Mutations in a minibinder designed against RapZ

The target is the RNase adapter RapZ from Neisseria.

Target sequence: MKIVLISGLSGSGKSVALKLLEDLGYYCVDNLPIKLLPDLVAYHAESSEVTQLGISIDIRSRIDIKEAQTQIQALREQGHEVEILFLEAEEGVLVRRFSETRRSHPLSGQTLTLLESLQQEKTWLFPLREAAYCIDTSKMNAQQLHHTVQQWLKHERQGLLVILESFVFKYGVPSNVDFLF

Starting binder: HPRLTFASALLPLVEHKARQRGIPASSLHSAAGRRAFARSLSPAELEYYREIIRYLMEFRRENADDEELNTPEMAAIYDFFELLLDEVERAQ

Predicted structure:
């Protein structure tokens, strides 16, 4: 099964990326607690009706980050194709986006300012970010983010397509061989 | 496929688990059925569901003003999980 996990800094555009996956025919779930991920994958893998999952994951603590890494590794060992998309933006851009939407940061409100909350979020998410394809959304609108994510998904397929084209060019397609990919 | 909240994704998983325990999914709409389901769970399973459903209730409160997340259909799903949480906590 192919699984695209969407992570990133709060306010970076995760819901826009998830909407694109939905439009591309992915079975999409928003704000999934990481503990549910193995059961969700096992359930849909058993049915064979769903081949592509688009999941926005919610990570609220450093313990959840370590659990996420463990579960991603386990899913890959089970033979699932797991890709991680990490969305980020400059702190000033994120502060402006929060101001415009009047939303609270998940870590804000008691002892941390918005900026301190963003900085702590960056620190906690750093291990996940290192394993991900990163997109800086600071200067992007929704359409530009859609295009960038589409190109990323296309480039993964182009690697396979390039190999197939080289094979066909070199040897041709025999009349009795029906498609290798 | 329309995007699902995780509440909508969780419901069929709970129904599947109930069927594995010989509990008809339709019975989960009654207090007796929810209690039977909770009593069928191990201590680890009870804590797993307690944590996930509590997170769902927190998500509901944090997004109470979002009309797209609080349709009548979603309200029914949230209400079910609130009632299920009561039975899960009682079984602990």
């Amino acid at each position: 099964m192919k699984i695209v996990l969407i992570s990133g800094l709060s306010g970076s555009g995760k819901s826009v990326a998830l909407k694109l996956l939905e439009d591309l025919g992915y079975y999409c779930v928003d704000n999934l607690p990481i503990k549910l991920l193995p059961d969700l994958v096992a359930y849909h893998a058993e049915s064979s009706e769903v081949t592509q999952l688009g999941i926005s994951i919610d990570i609220r603590s450093r313990i959840d980050i370590k659990e996420a890494q463990t579960q991603i590794q386990a899913l890959r060992e089970q033979g699932h194709e797991v890709e991680i998309l990490f969305l980020e933006a400059e702190e000033g851009v994120l502060v402006r986006r929060f101001s415009e939407t009047r939303r609270s940061h998940p870590l804000s409100g008691q002892t941390l300012t918005l900026l301190e909350s963003l900085q702590q979020e960056k620190t906690w998410l750093f291990p996940l970010r290192e394993a991900a394809y990163c997109i800086d959304t600071s200067k992007m609108n929704a359409q530009q983010l859609h295009h960038t994510v589409q190109q990323w998904l296309k480039h993964e397929r182009q690697g396979l397509l390039v190999i197939l084209e080289s094979f066909v060019f070199k040897y041709g397609v025999p009349s009795n061989v029906d498609f290798l990919f | 496929h329309p995007r699902l909240t995780f509440a909508s994704a969780l419901l069929p998983l709970v129904e599947h688990k109930a069927r594995q325990r010989g509990i008809p999914a339709s019975s989960l709409h009654s207090a007796a059925g929810r209690r039977a389901f909770a009593r069928s769970l191990s201590p680890a399973e009870l804590e797993y569901y307690r944590e996930i459903i509590r997170y769902l209730m927190e998500f509901r409160r944090e997004n109470a003003d979002d009309e797209e997340l609080n349709t009548p259909e979603m309200a029914a799903i949230y209400d079910f999980f609130e009632l299920l949480l009561d039975e899960v906590e009682r079984a602990q």

Every structure and every effect on binding described here is computed rather than measured.

Candidate 1. With the binder mutation L13K, predicted binding is greatly weakened relative to the incumbent, here the starting design. L13, in helix 1, lies against target L36, D39, L40 and Y43. The variant cannot be placed reliably on the target. Lysine probably brings a charge into a largely nonpolar site, at a cost that nearby D39 cannot repay.

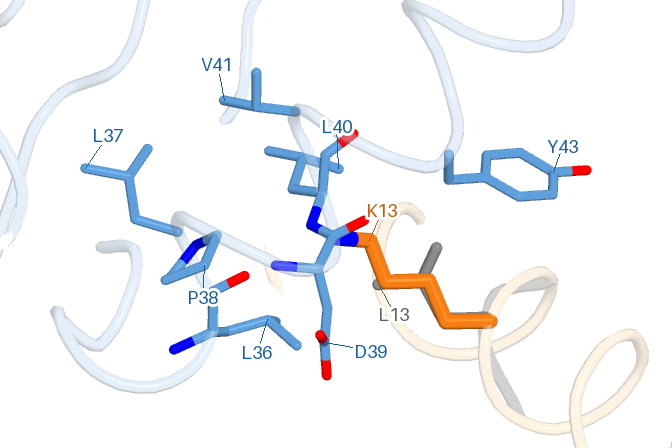
L13K laid onto the incumbent's pose near target L36, D39, L40 and Y43, with the old side chain gray, the new one orange and target residues blue. Dashes in these pictures mark polar contacts in a single prediction; the text counts only contacts that most of the models share.

Candidate 2. The L10M/Y48V variant is dropped, as it is predicted to bind far worse. In the incumbent, L10 of helix 1 touches target L36, while Y48 of helix 4 rests on target K35 and hydrogen-bonds to D39. Valine lacks both the reach and the hydroxyl of tyrosine, but no dependable complex emerges, and either mutation could be responsible.

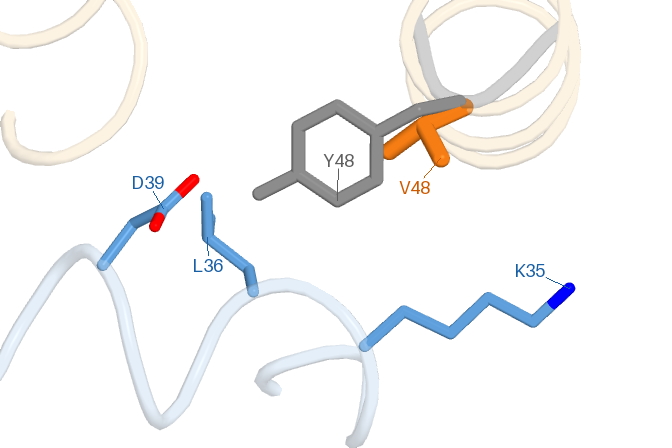
Y48V laid onto the incumbent's pose, beside target K35, L36 and D39.

Candidate 3. L4Y/L10R is computed to be a severe impairment. The binder's loop residue L4 leans on target Y27 and pairs its backbone with that of target D30. The variant has no trustworthy binding geometry. Arginine may be poorly tolerated against nonpolar target L36, or tyrosine may crowd the loop.

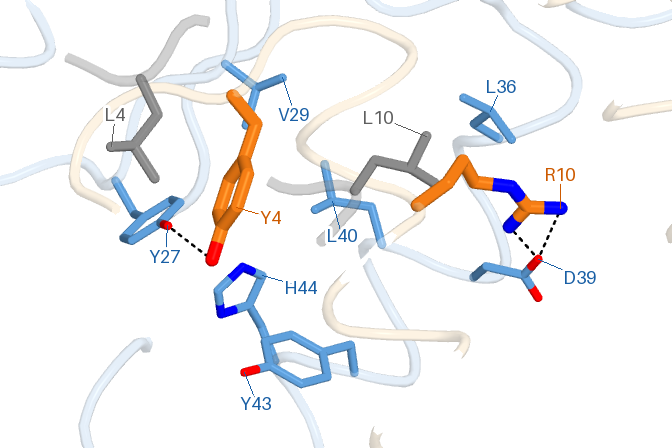
L4Y/L10R with target residues including Y27, V29, L36 and L40.

Candidate 4. The H16W/Y55R variant is expected to bind more tightly than the incumbent, and replaces it. In helix 1, H16 meets only target Y43, whereas the larger W16 covers A42, Y43 and E46 and hydrogen-bonds to E46. In helix 4, R55 retains tyrosine's contact with target P33, hydrogen-bonds to the backbone of D58 and forms salt bridges with D58 and D64, despite the like charge of target R60 nearby. Binder K17 also gains a salt bridge to target D39. Both new side chains seem to suit their surroundings, though their contributions cannot be separated.

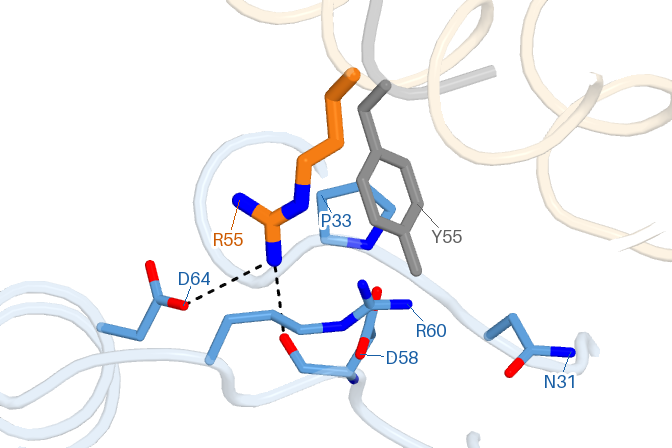
Y55R among target N31, P33, D58, R60 and D64.

Candidate 5. With I52N, predicted binding falls far below that of the incumbent. I52, in helix 4, lies against target K35, and the variant finds no reliable placement. Exchanging a branched hydrocarbon for a polar amide may remove packing that the helix needs, at least with its present neighbours.

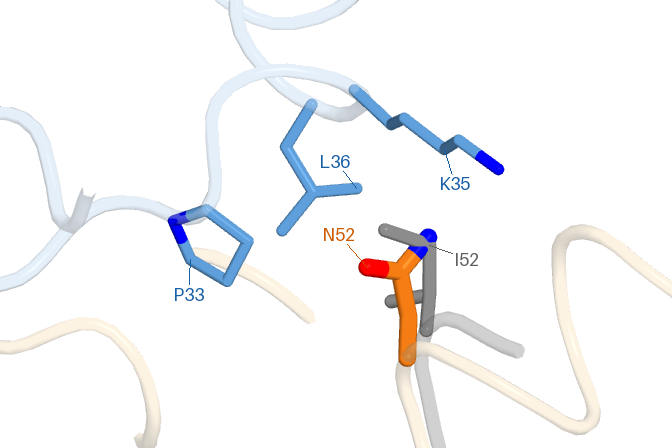
I52N beside target P33, K35 and L36.

Candidate 6. The P2H variant brings neither gain nor loss in predicted binding, and is not retained. P2, in the binder's N-terminal loop, only grazes target E22, while H2 makes a backbone hydrogen bond to it. Such a bond near a chain end may be worth little in competition with water.

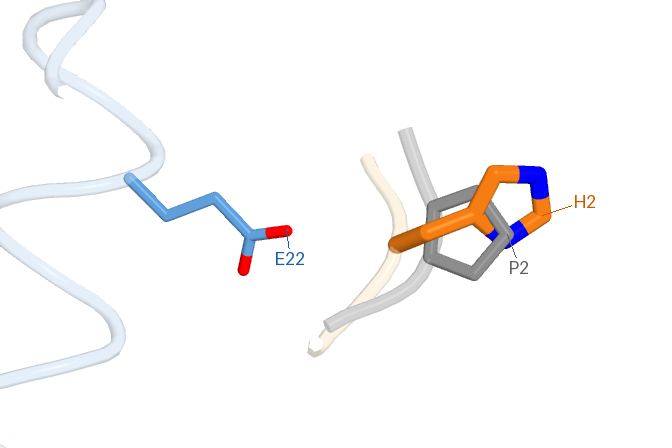
P2H next to target E22.

Candidate 7. T5S/W16R is modelled as an impairment. Loop position 5 only brushes target V29 and D30 with either side chain. R16 keeps contact with target Y43 and forms a salt bridge with E46, but no longer covers A42. Binder L4, F6 and K17 also lose their respective interactions with target Y27, L36 and D39. The new charge pair appears to be a poor exchange for the lost packing.

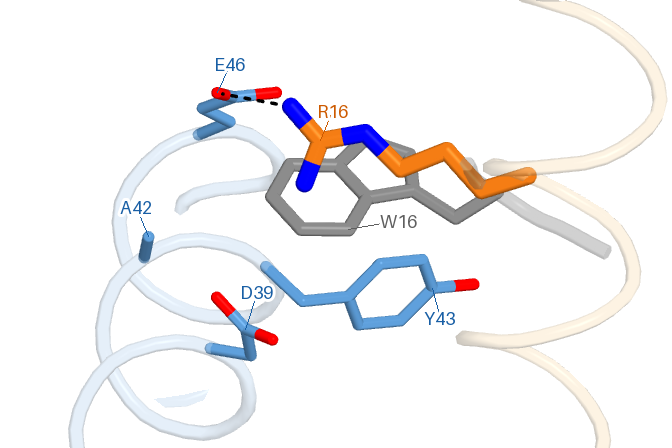
W16R with target D39, A42, Y43 and E46.

Candidate 8. The W16K variant is expected to bind less tightly than the incumbent. Lysine likewise touches target Y43 and pairs with E46 while leaving A42. Binder F6 parts from target L36, L13 from target L40, and K17 from target D39. A slender, flexible chain probably cannot seat helix 1 as the broad indole ring does.

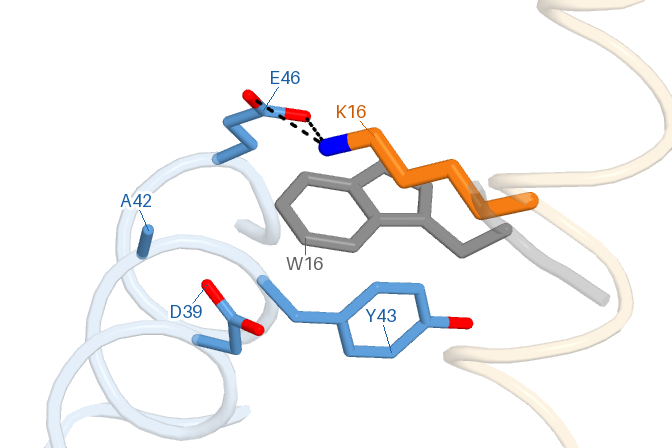
W16K with target D39, A42, Y43 and E46.

Candidate 9. With W16R alone, predicted binding is greatly weakened relative to the incumbent. Arginine again contacts target Y43 and bridges to E46, and binder K17 again loses target D39. This supports the inference that the site values ring surface above complementary charge. The contacts do not explain why the loss is larger without T5S.

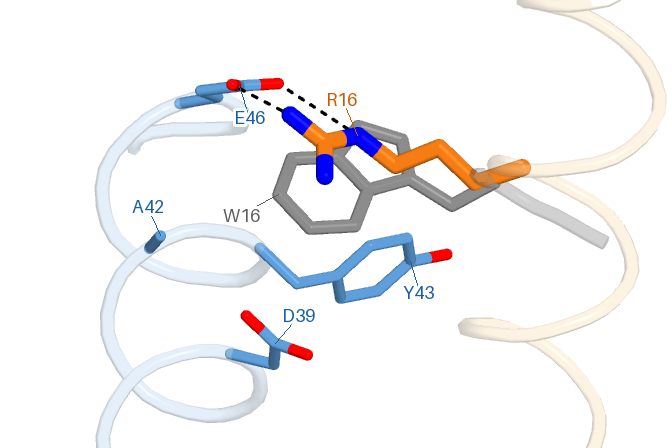
W16R near target D39, A42, Y43 and E46.

Candidate 10. The L10F variant is predicted to bind better and is kept as the incumbent. Leucine and phenylalanine both rest on target L36, so position 10 acquires no new partner. The larger ring may fill the space beside L36 more completely or steady helix 1, although the contacts do not settle the matter.

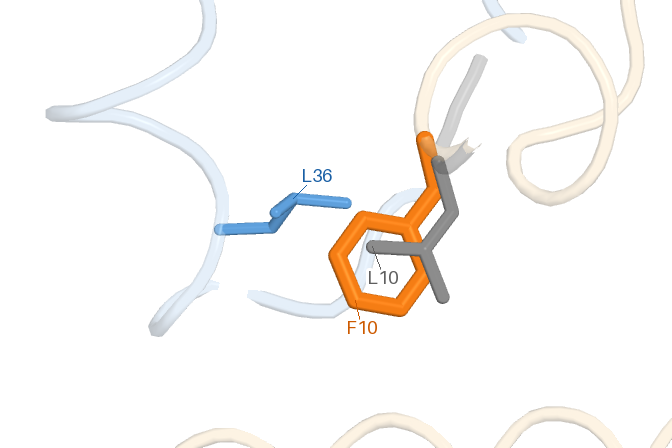
L10F against target L36.

Candidate 11. P12W/E62S is computed to be a large impairment. W12, in helix 1, keeps proline's contact with target Y43 and adds Y27, while S62, in helix 4, gives up the salt bridge to target R60. Binder R3, L4 and Y48 gain interactions with target E22, V29 and K35, respectively, and binder K17 loses target D39. The bulky tryptophan may shift the binder unfavorably despite these added contacts, but its effect is not isolated.

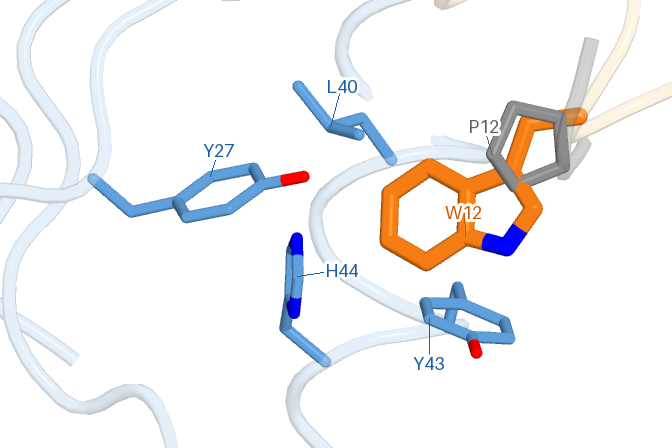
P12W among target Y27, L40, Y43 and H44.

Candidate 12. The I23V variant is expected to bind about as well as the incumbent, which stays. This binder loop position makes no lasting contact with the target before or after, so slightly shortening its side chain presumably leaves the interface undisturbed.

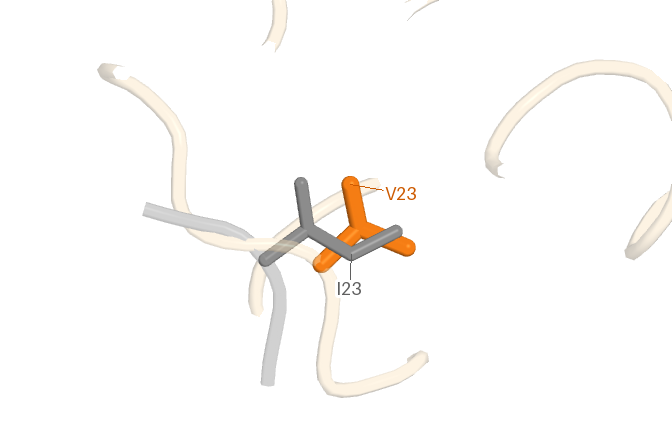
I23V, with no target residue close enough to be drawn.

Candidate 13. With R3Q/E62Y, predicted binding is weakened relative to the incumbent. The binder's loop residue R3 lies along target L18, E22 and C28, with a backbone hydrogen bond to E22 and a salt bridge to D30. Q3 merely skims E22. Y62 trades the salt bridge with target R60 for contact with R103, S104 and P106, including a hydrogen bond to the S104 backbone. That new patch apparently fails to make up for the lost interactions.

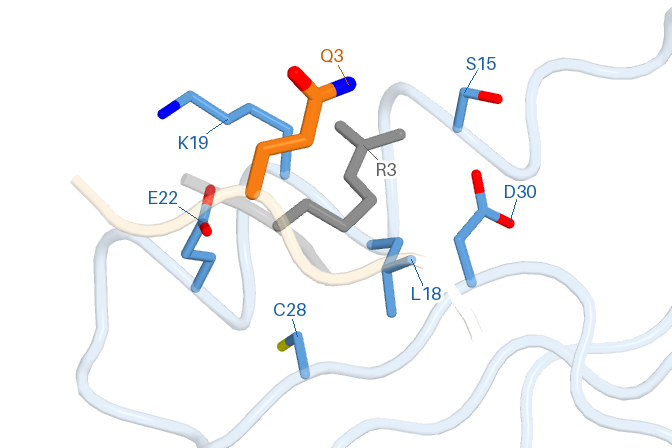
R3Q with target residues including L18, E22, C28 and D30.

Candidate 14. The Y48H/I52N variant is kept as the new incumbent, being predicted to bind better. In helix 4, H48 preserves tyrosine's contact with target K35 and its hydrogen bond to D39. N52 touches target L36, where isoleucine touches both K35 and L36. Binder R3 gains a salt bridge to target E22, while L13 loses target L36 and K17 loses target D39. Since I52N alone is strongly unfavorable in candidate 5, its effect seems to depend on context. The smaller H48, or the F10 acquired since, may accommodate it, but the contacts give no clear reason for the gain.

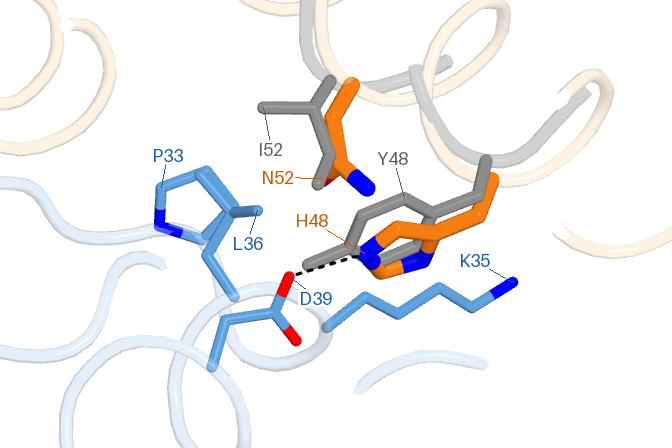
Y48H/I52N beside target P33, K35, L36 and D39.

Candidate 15. A9F/R19E is modelled as a severe impairment. Both positions are in helix 1. A9 sits against target V29, whereas F9 reaches L40 and Y43 instead, and E19 loses arginine's glancing contact with target Y43. Binder K17 regains target D39, but H1, R3 and P12 lose interactions with target Y27, E22 and Y43, respectively. A ring replacing a methyl group may lever the binder out of place, although the charge reversal could also contribute.

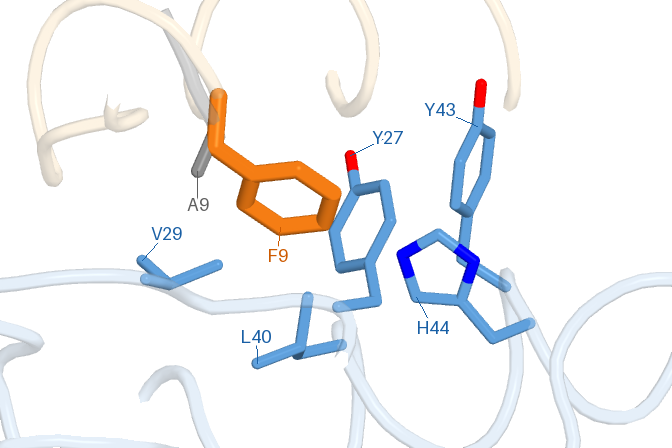
A9F among target Y27, V29, L40, Y43 and H44.

Candidate 16. The F10Q/E62R variant is expected to bind far less tightly than the incumbent. Glutamine replaces the nonpolar ring facing target L36, and arginine puts a positive charge where glutamate pairs with target R60. Either is a plausible liability, and there is no reliable model of the complex to distinguish them.

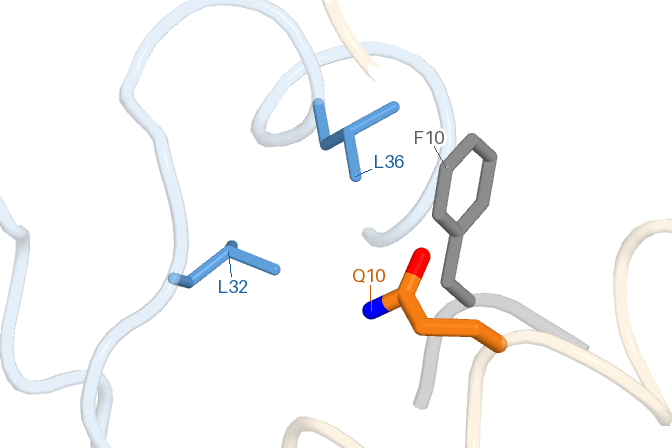
F10Q laid onto the incumbent's pose, near target L32 and L36.

Candidate 17. With E62Q, predicted binding is essentially unchanged, and the incumbent stands. The salt bridge from helix 4 to target R60 becomes a hydrogen bond, which suggests that a neutral acceptor of similar length serves about as well as a negative charge.

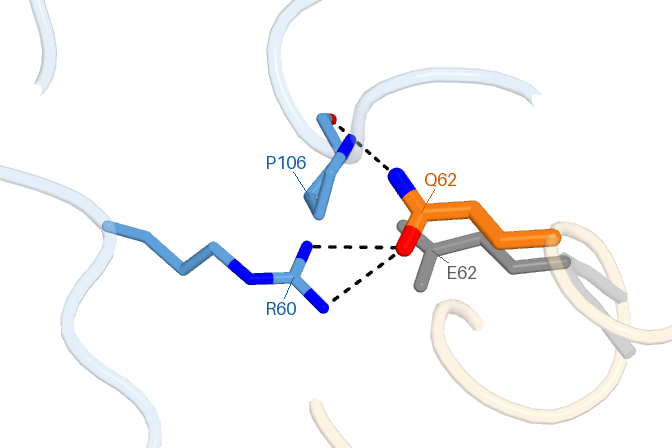
E62Q beside target R60 and P106.

The best design is candidate 14, which carries L10F/H16W/Y48H/I52N/Y55R and is predicted to bind far better than the starting design.

Final binder: HPRLTFASAFLPLVEWKARQRGIPASSLHSAAGRRAFARSLSPAELEHYRENIRRLMEFRRENADDEELNTPEMAAIYDFFELLLDEVERAQ

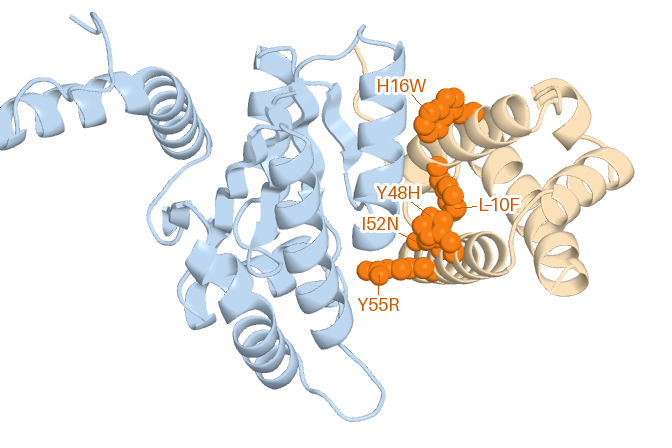
The whole final complex, with the target pale blue, the binder pale orange and the side chains that differ from the start as orange spheres.

The predictions favor a binder whose helix 1 presents a largely nonpolar face to the target's L36 to E46 stretch. Binder F6 and F10 meet target L36, with phenylalanine preferred to leucine at position 10. Leucine at 13 lies on target L40 and Y43, and tryptophan at 16 spans A42, Y43 and E46. Positions 9 and 12 remain compact. Ahead of this helix, the binder's loop forms backbone hydrogen bonds with target C28 and D30, while binder R3 supplies both packing and a salt bridge.

On helix 4, the favored side chains are mostly polar. Position 48 carries a ring that can hydrogen-bond to target D39, E51 pairs with target K35, and R55 engages target D58 and D64. Either glutamate or glutamine at 62 suits target R60. Asparagine at 52 is supported only in the company of H48 and F10.

The clearest things to avoid are lysine at binder position 13 and lysine or arginine at 16, even with an acidic partner within reach. Polar residues at 10, bulky rings at 9 or 12 and the loss of R3 also appear unfavorable, though each is seen only alongside another mutation. A new salt bridge or hydrogen bond does not by itself improve predicted binding, particularly when it displaces well-fitted packing.